Student: The target is a Bola-like protein from Opisthokonta: MDALTADYLHKVIAERLEANLVQVQDMSGGCGLAFAVIIVSPIFQGKNKLMRHRLVNNALKQEMNSIHAFTQKVFTPEEWELQKVNYEN

The starting nanobody, numbered sequentially, is: QVQLQESGGGLVQAGGSLRLSCAASGSTSSIFYTGWYRQAPGKEREFVAAILSSGRTIYADSVKGRFTISRDNAKNTVYLQMNSLKPEDTAVYYCAVALRGPRPPLYWGQGTQVTVSS

The two are predicted to dock like this:
């Protein structure tokens, strides 16, 4: 059984969600059990937080079977422009 | 660096049509996303439509079925065809682009006025 990696999640999130920015942090010390992600994508336009989280969870349905804790923050490009000072450093 | 020039705005009667253009120049090969936004007096700017480099299109619910976004890559120009215009579509329309990269700033055009009379 191969452990999930932050690099793998970064790649599949960017591809499946057409994201122009993805940040992935393994919160389990490299064990692949807990992740925190930031996703910026135009596909979130016009969708509320619940619908955005469903989009992400559906795109990662297989991977979610292996993850014990998954924290996501999701933005449109315009929303990210307003928030980016908190995440640039 | 990317520079954007909107054009095609004007005065039109309700039910009429306009076609907006957003011509991009400069470092255009890295454009990931081109979007149209609008702002009416006294209101916050709102999303209208977008086209991604993949060709995928996204529309606000208020304009679905009436507006069509398209792209001409040879001219580095994105179009917004606005049909069945209503007085509530009156606004300054802005195009914006996002570039690929870890810190994709939005680059904004200057805006073009659309006025729909009843």
């Amino acid at each position: 059984m191969d452990a999930l990696t932050a690099d793998y999640l970064h790649k599949v999130i960017a591809e499946r969600l057409e994201a122009n920015l993805v940040q992935v942090q393994d919160m389990s010390g490299g064990c692949g059990l807990a992740f925190a992600v930031i996703i910026v994508s135009p596909i979130f336009q016009g969708k509320n937080k619940l619908m955005r989280h469903r989009l992400v969870n559906n795109a990662l349905k297989q991977e979610m079977n292996s993850i014990h804790a998954f924290t996501q923050k999701v933005f449109t490009p315009e929303e990210w422009e307003l928030q980016k000072v908190n995440y640039e450093n | 660096q990317v520079q954007l020039q909107e054009s095609g705005g004007g005065l039109v009667q309700a039910g009429g049509s306009l076609r907006l253009s957003c011509a991009a120049s400069g470092s255009t090969s890295s454009i990931f996303y081109t979007g149209w936004y609008r702002q009416a007096p006294g209101k916050e700017r709102e999303f209208v439509a977008a086209i991604l480099s993949s060709g995928r299109t996204i529309y606000a619910d208020s304009v679905k079925g009436r507006f069509t976004i398209s792209r001409d890559n040879a001219k580095n120009t994105v179009y917004l065809q606005m049909n069945s215009l209503k007085p509530e579509d009156t606004a300054v329309y802005y195009c914006a682009v996002a570039l690929r990269g870890p810190r994709p700033p939005l680059y904004w055009g200057q805006g073009t006025q659309v006025t729909v009379s009843s």

Tutor: All structures and binding changes here are computed predictions, not measurements.

Student: The first mutant is L52I/A98E. In the nanobody's CDR2, L52 rests against target E18 and P42, while A98 in CDR3 only grazes target N20. What happens?

Tutor: It is expected to be a stronger binder and becomes the parent. I52 keeps the same partners, and E98 lies against target N20 and P77. Binder Y33 and the L99 backbone gain hydrogen bonds to target Q45 and N20, respectively, though binder R56 loses its salt bridge to target E18. The longer glutamate may fill a gap, but neither swap is tested alone.

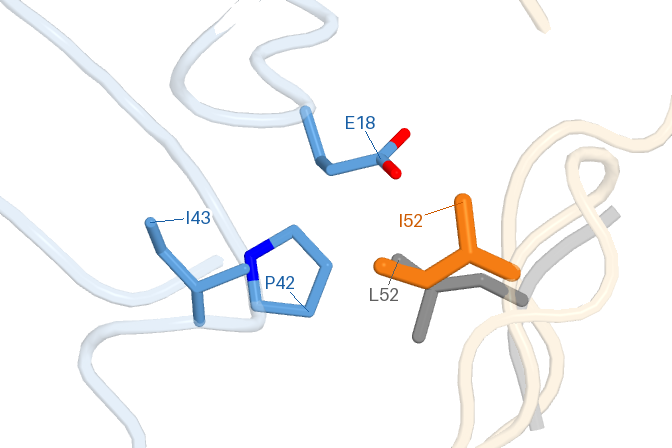
L52I beside target E18, P42 and I43, with the old side chain gray, the new one orange and the target blue. Only one of the repeated predictions is pictured each time, with dashes for its possible hydrogen bonds; some don't hold up in repeat predictions, and the text doesn't count them.

Student: What about L106W? This CDR3 leucine lies along target P77, E78 and E81.

Tutor: It is predicted to be neutral, so the parent stays. Tryptophan meets the same helical residues. Binder R56 regains its salt bridge, while binder Y33 and Y37 lose hydrogen bonds to target Q45, perhaps an even trade.

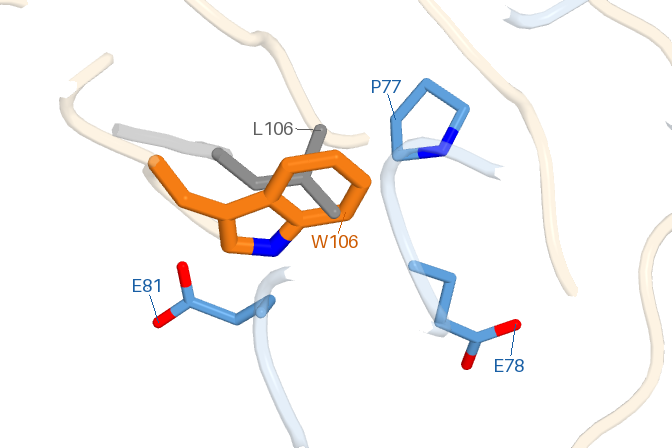
L106W with target P77, E78 and E81.

Student: And F32S/S54N/R56E? F32 in CDR1 covers target N20 and P42. In CDR2, S54 hydrogen-bonds to target E18, and R56 touches target E18 and I43.

Tutor: That scores far below the parent, with no reliable docking arrangement. Losing an aromatic ring and placing a negative charge near target E18 could both hurt, but their effects are mixed with that of S54N.

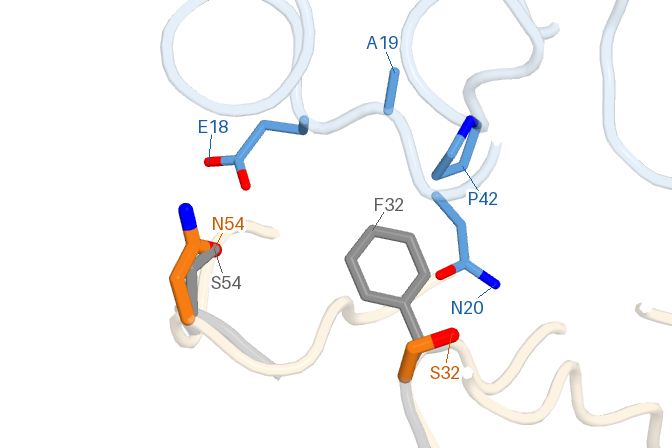
F32S and S54N overlaid on the parent's pose, near target E18, A19, N20 and P42.

Student: How does I58P fare? I58, in CDR2, sits against target P42 and I43.

Tutor: It is expected to be a much weaker binder, and its placement is uncertain. Proline restricts the backbone and lacks an amide hydrogen, so it may distort the segment facing this hydrophobic patch.

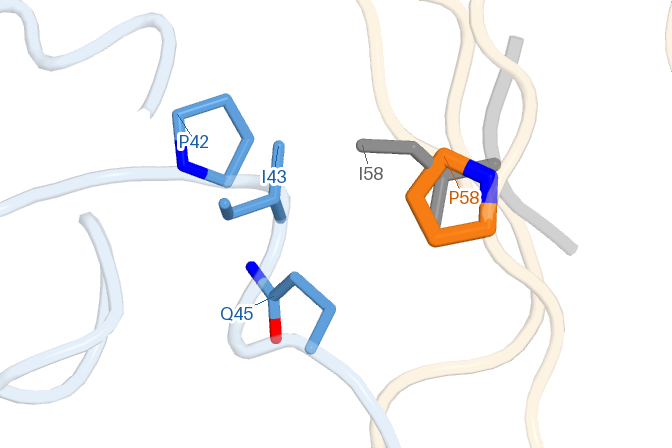
I58P with target P42, I43 and Q45.

Student: What if S54I replaces the serine that hydrogen-bonds to target E18?

Tutor: The swap is predicted to be strongly deleterious, leaving no trustworthy complex. Isoleucine cannot donate that bond and would put a bulky, greasy group beside a carboxylate.

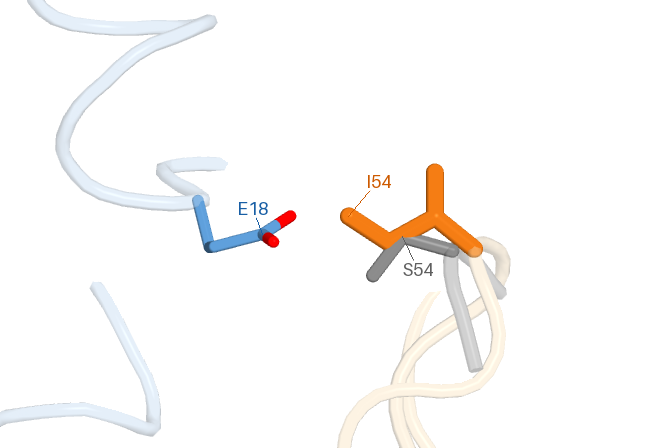
S54I overlaid on the parent's pose, beside target E18.

Student: Take I52Y/E98M/L106Y. I52 touches target E18 and P42, E98 touches target N20 and P77, and L106 touches target P77, E78 and E81.

Tutor: This mutant falls far below the parent in score and has no settled position on the target. Crowding by the rings or loss of the carboxylate might be responsible; this mutant cannot separate them.

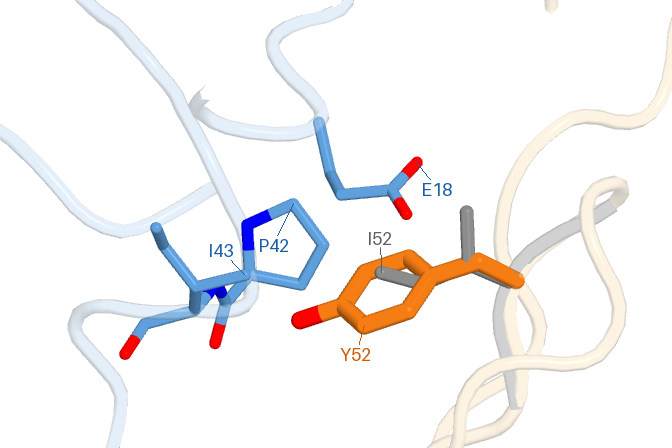
I52Y overlaid on the parent's pose, near target E18, P42 and I43.

Student: And L106Y alone, where leucine meets target P77, E78 and E81?

Tutor: It is expected to be a weaker binder, though by less than the triple mutant. Tyrosine keeps the same partners, so the contacts do not explain the drop. Since tryptophan is tolerated, size alone is an unlikely cause.

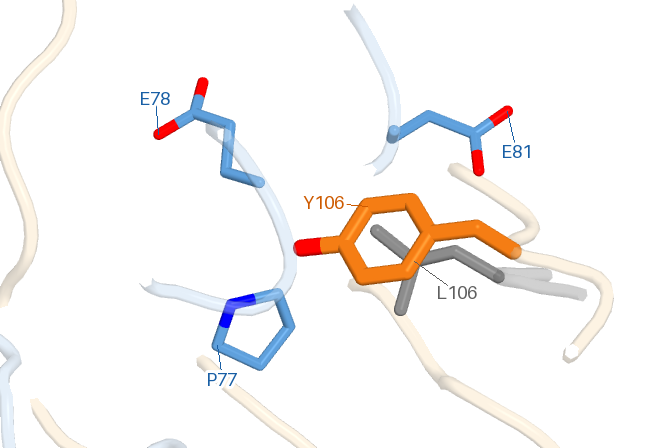
L106Y with target P77, E78 and E81.

Student: What does E98R do to the glutamate's spot against target N20 and P77?

Tutor: The charge reversal is predicted to be highly deleterious, and the docking becomes unreliable. Arginine may be too long for the space, and it cannot accept a hydrogen bond from an asparagine as glutamate can.

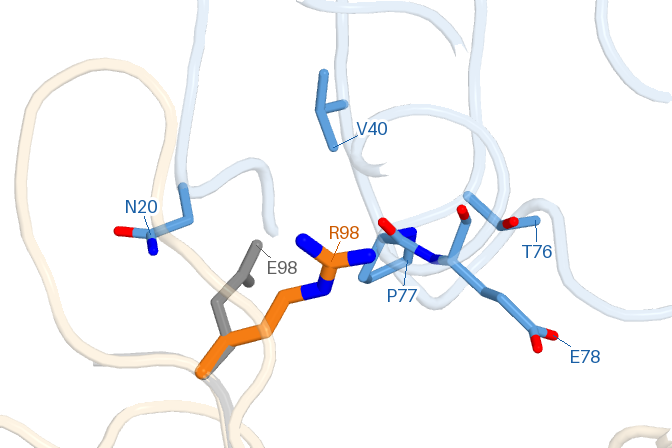
E98R overlaid on the parent's pose, near target N20, V40, T76, P77 and E78.

Student: How about E98D/L106R? E98 contacts target N20 and P77, and L106 contacts target P77, E78 and E81.

Tutor: The pair scores far below the parent, without a dependable structure. Aspartate may be too short, or arginine may fit poorly despite the nearby target glutamates. Either swap could be responsible.

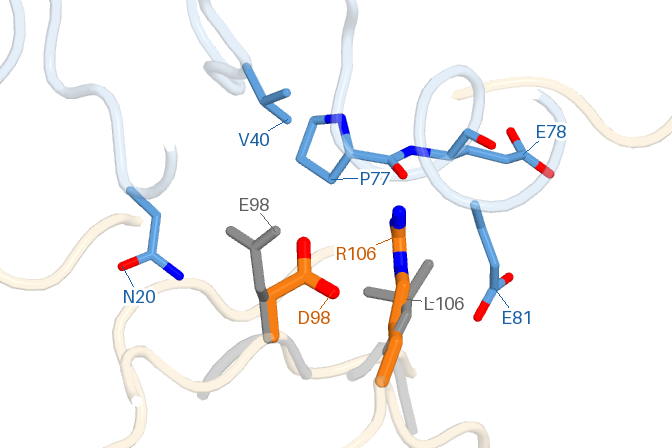
E98D and L106R overlaid on the parent's pose, near target N20, V40, P77, E78 and E81.

Student: What about S54N by itself, at the serine bonded to target E18?

Tutor: A much weaker binder is expected, with no clear binding mode. Asparagine can donate hydrogen bonds, yet it fails like isoleucine, which suggests that serine's small size and hydroxyl position matter. This swap could alone account for the drop with F32S/S54N/R56E.

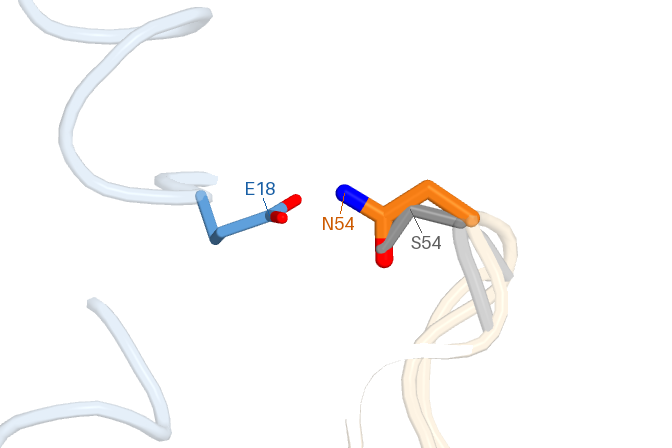
S54N overlaid on the parent's pose, beside target E18.

Student: And R56Y, where arginine leans on target E18 and I43?

Tutor: It scores far lower than the parent, and the model cannot place it with confidence. Even without a salt bridge in the parent, a flexible, positive side chain probably suits target E18 better than a rigid, neutral ring.

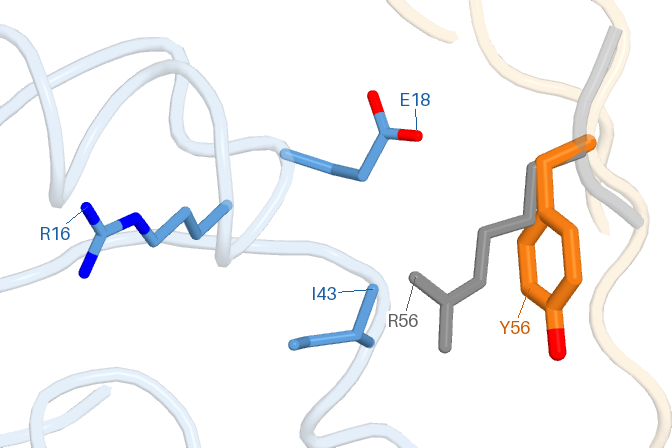
R56Y overlaid on the parent's pose, near target R16, E18 and I43.

Student: F32I changes the ring lying over target N20 and P42. What is the result?

Tutor: It is predicted to be severely deleterious, and no convincing complex emerges. Hydrophobicity seems insufficient here: branched isoleucine probably cannot cover the surface as a flat ring does.

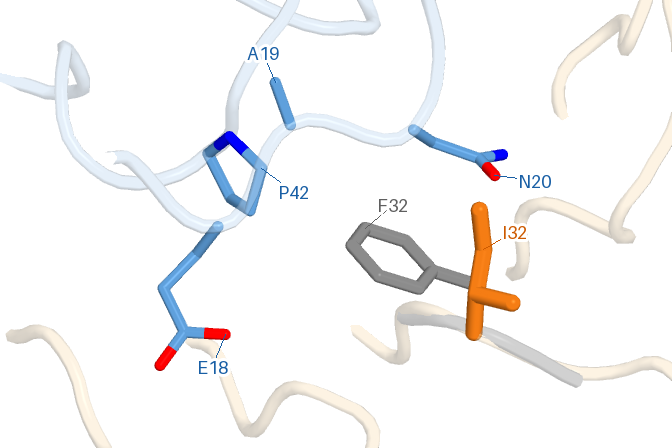
F32I overlaid on the parent's pose, near target E18, A19, N20 and P42.

Student: What about P102M, at a CDR3 proline that just brushes target L21?

Tutor: That scores below the parent. Methionine finds no lasting partner, and binder W108 loses contact with target E78. The proline may matter mainly for shaping the loop.

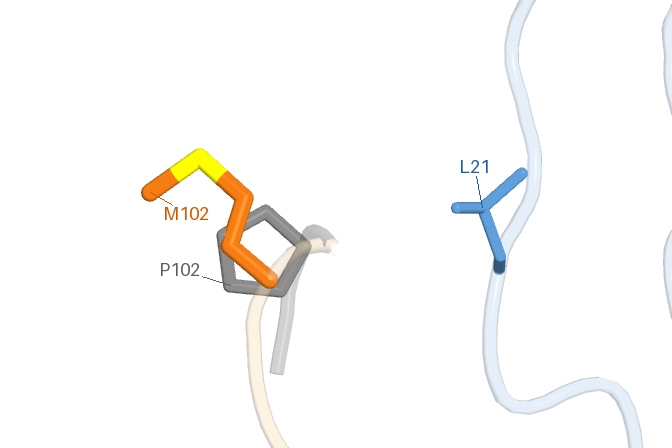
P102M with target L21.

Student: And E98M alone, replacing the glutamate against target N20 and P77?

Tutor: It is expected to be a far weaker binder, with its position unresolved. Methionine has similar reach but no carboxylate, so filling space is apparently not enough. This swap may explain much of the drop with I52Y/E98M/L106Y.

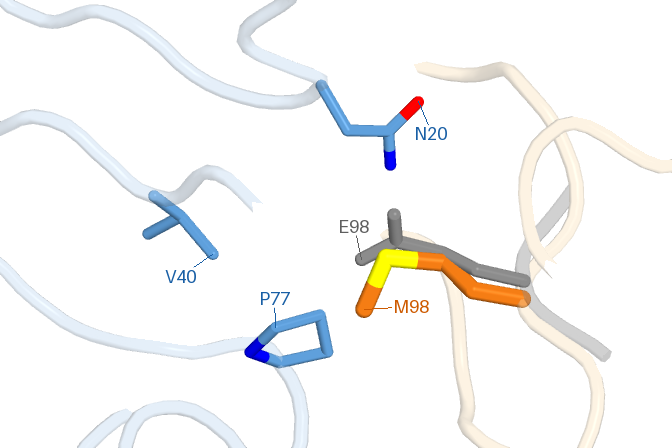
E98M with target N20, V40 and P77.

Student: How does Y33W do? In CDR1, Y33 touches target P42 and P77 and hydrogen-bonds to target Q45.

Tutor: The swap is predicted to be beneficial, making this the new parent. W33 contacts all those residues but drops the hydrogen bond. Binder F32 gains contact with target E18, while binder Y37 and W108 lose theirs with target E78. The broader ring probably fits better between the target prolines.

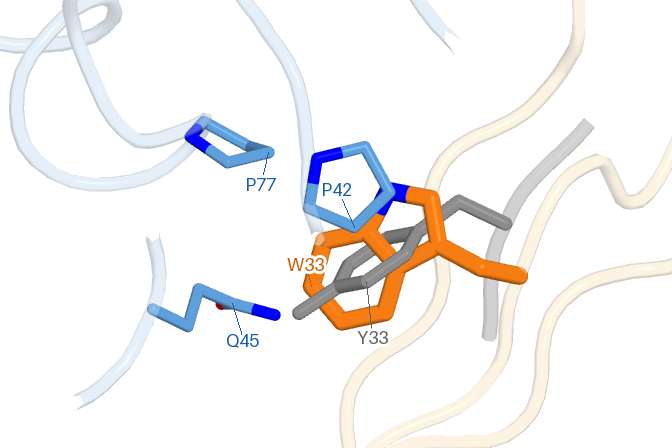
Y33W with target P42, Q45 and P77.

Student: What does E98M do in this parent, where E98 touches target N20 and P77 and also hydrogen-bonds to N20?

Tutor: Again it scores far below the parent, and the docking is doubtful. Methionine cannot replace that bond, which supports the idea that this position needs glutamate's polar tip.

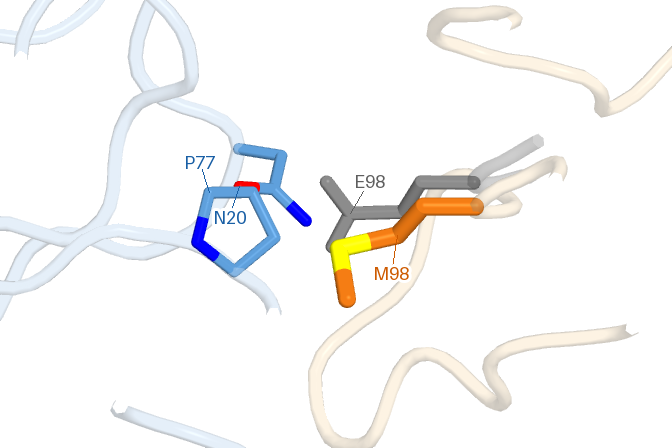
E98M with target N20 and P77.

Student: Consider P104L/L106F in CDR3. P104 skims target N20, E81 and K84. L106 touches target P77 and E78, and its backbone hydrogen-bonds to target E81.

Tutor: The combination is predicted to be strongly deleterious, with no credible placement. Removing proline may loosen the loop, or phenylalanine may sit badly on the helix; the cause remains open.

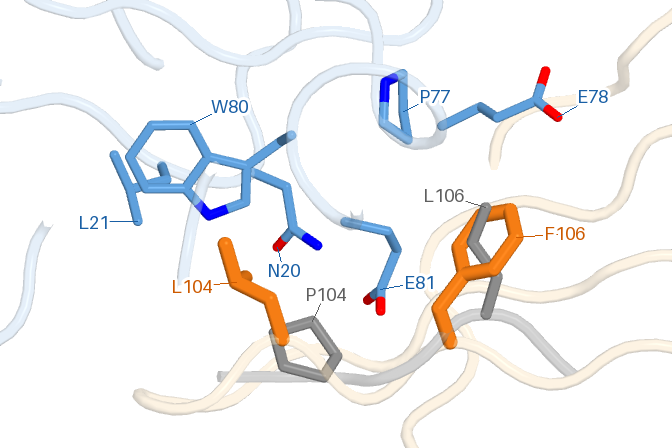
P104L and L106F with target N20, L21, P77, E78, W80 and E81.

Student: And I52L/I58L/P105L? I52 touches target E18 and P42, I58 touches target P42 and I43, and P105 in CDR3 has only a faint contact with target E81.

Tutor: It scores above the parent and replaces it. L52, the starting residue, keeps the same partners, L58 retains only target I43, and L105 has no consistent contact. Binder R56 recovers its salt bridge to target E18, and binder Y37 and W108 meet target E78 again. Subtle repacking may be the reason, but no single swap can be credited.

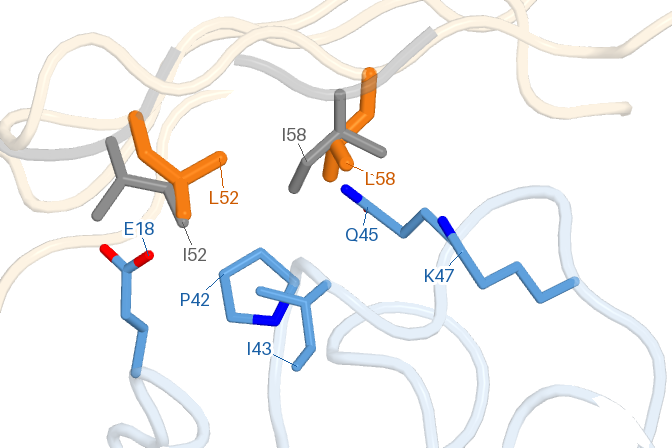
I52L and I58L with target E18, P42, I43, Q45 and K47.

Student: Which design comes out best overall?

Tutor: That last mutant, which is Y33W/I58L/A98E/P105L relative to the start. It is expected to be a much stronger binder than the starting nanobody, though its modelled interface is only moderately confident.

Its sequence is: QVQLQESGGGLVQAGGSLRLSCAASGSTSSIFWTGWYRQAPGKEREFVAAILSSGRTLYADSVKGRFTISRDNAKNTVYLQMNSLKPEDTAVYYCAVELRGPRPLLYWGQGTQVTVSS

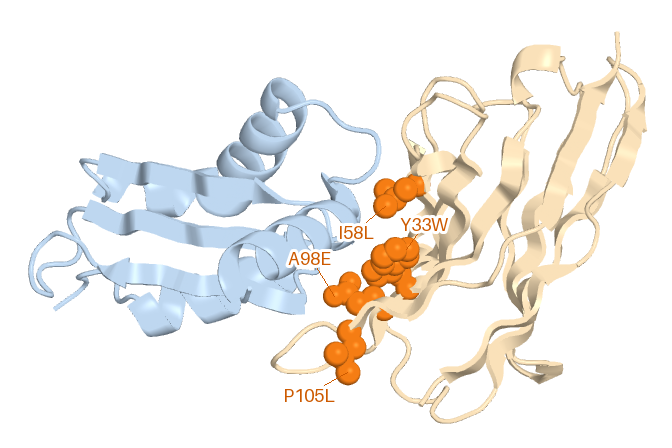
The final complex, with the target pale blue, the binder pale orange and side chains that differ from the start as orange spheres.

Student: So what does this target want from a binder?

Tutor: The predictions favor aromatic cover around target P42, from binder F32 and W33, with leucines at binder 52 and 58 against target P42 and I43. Target E18 is best served by the binder's small S54 and positive R56. Target N20 favors hydrogen bonds from binder E98 and the CDR3 backbone. Along the target helix bearing P77, E78 and E81, binder 106 takes leucine or tryptophan, supported by framework Y37, W108 and R45, which forms a salt bridge with target E78.

In the binder, the predictions argue against isoleucine at 32, larger residues at 54, tyrosine at 56 or 106, proline at 58, and methionine or arginine at 98. They also favor keeping P102, although it hardly meets the target.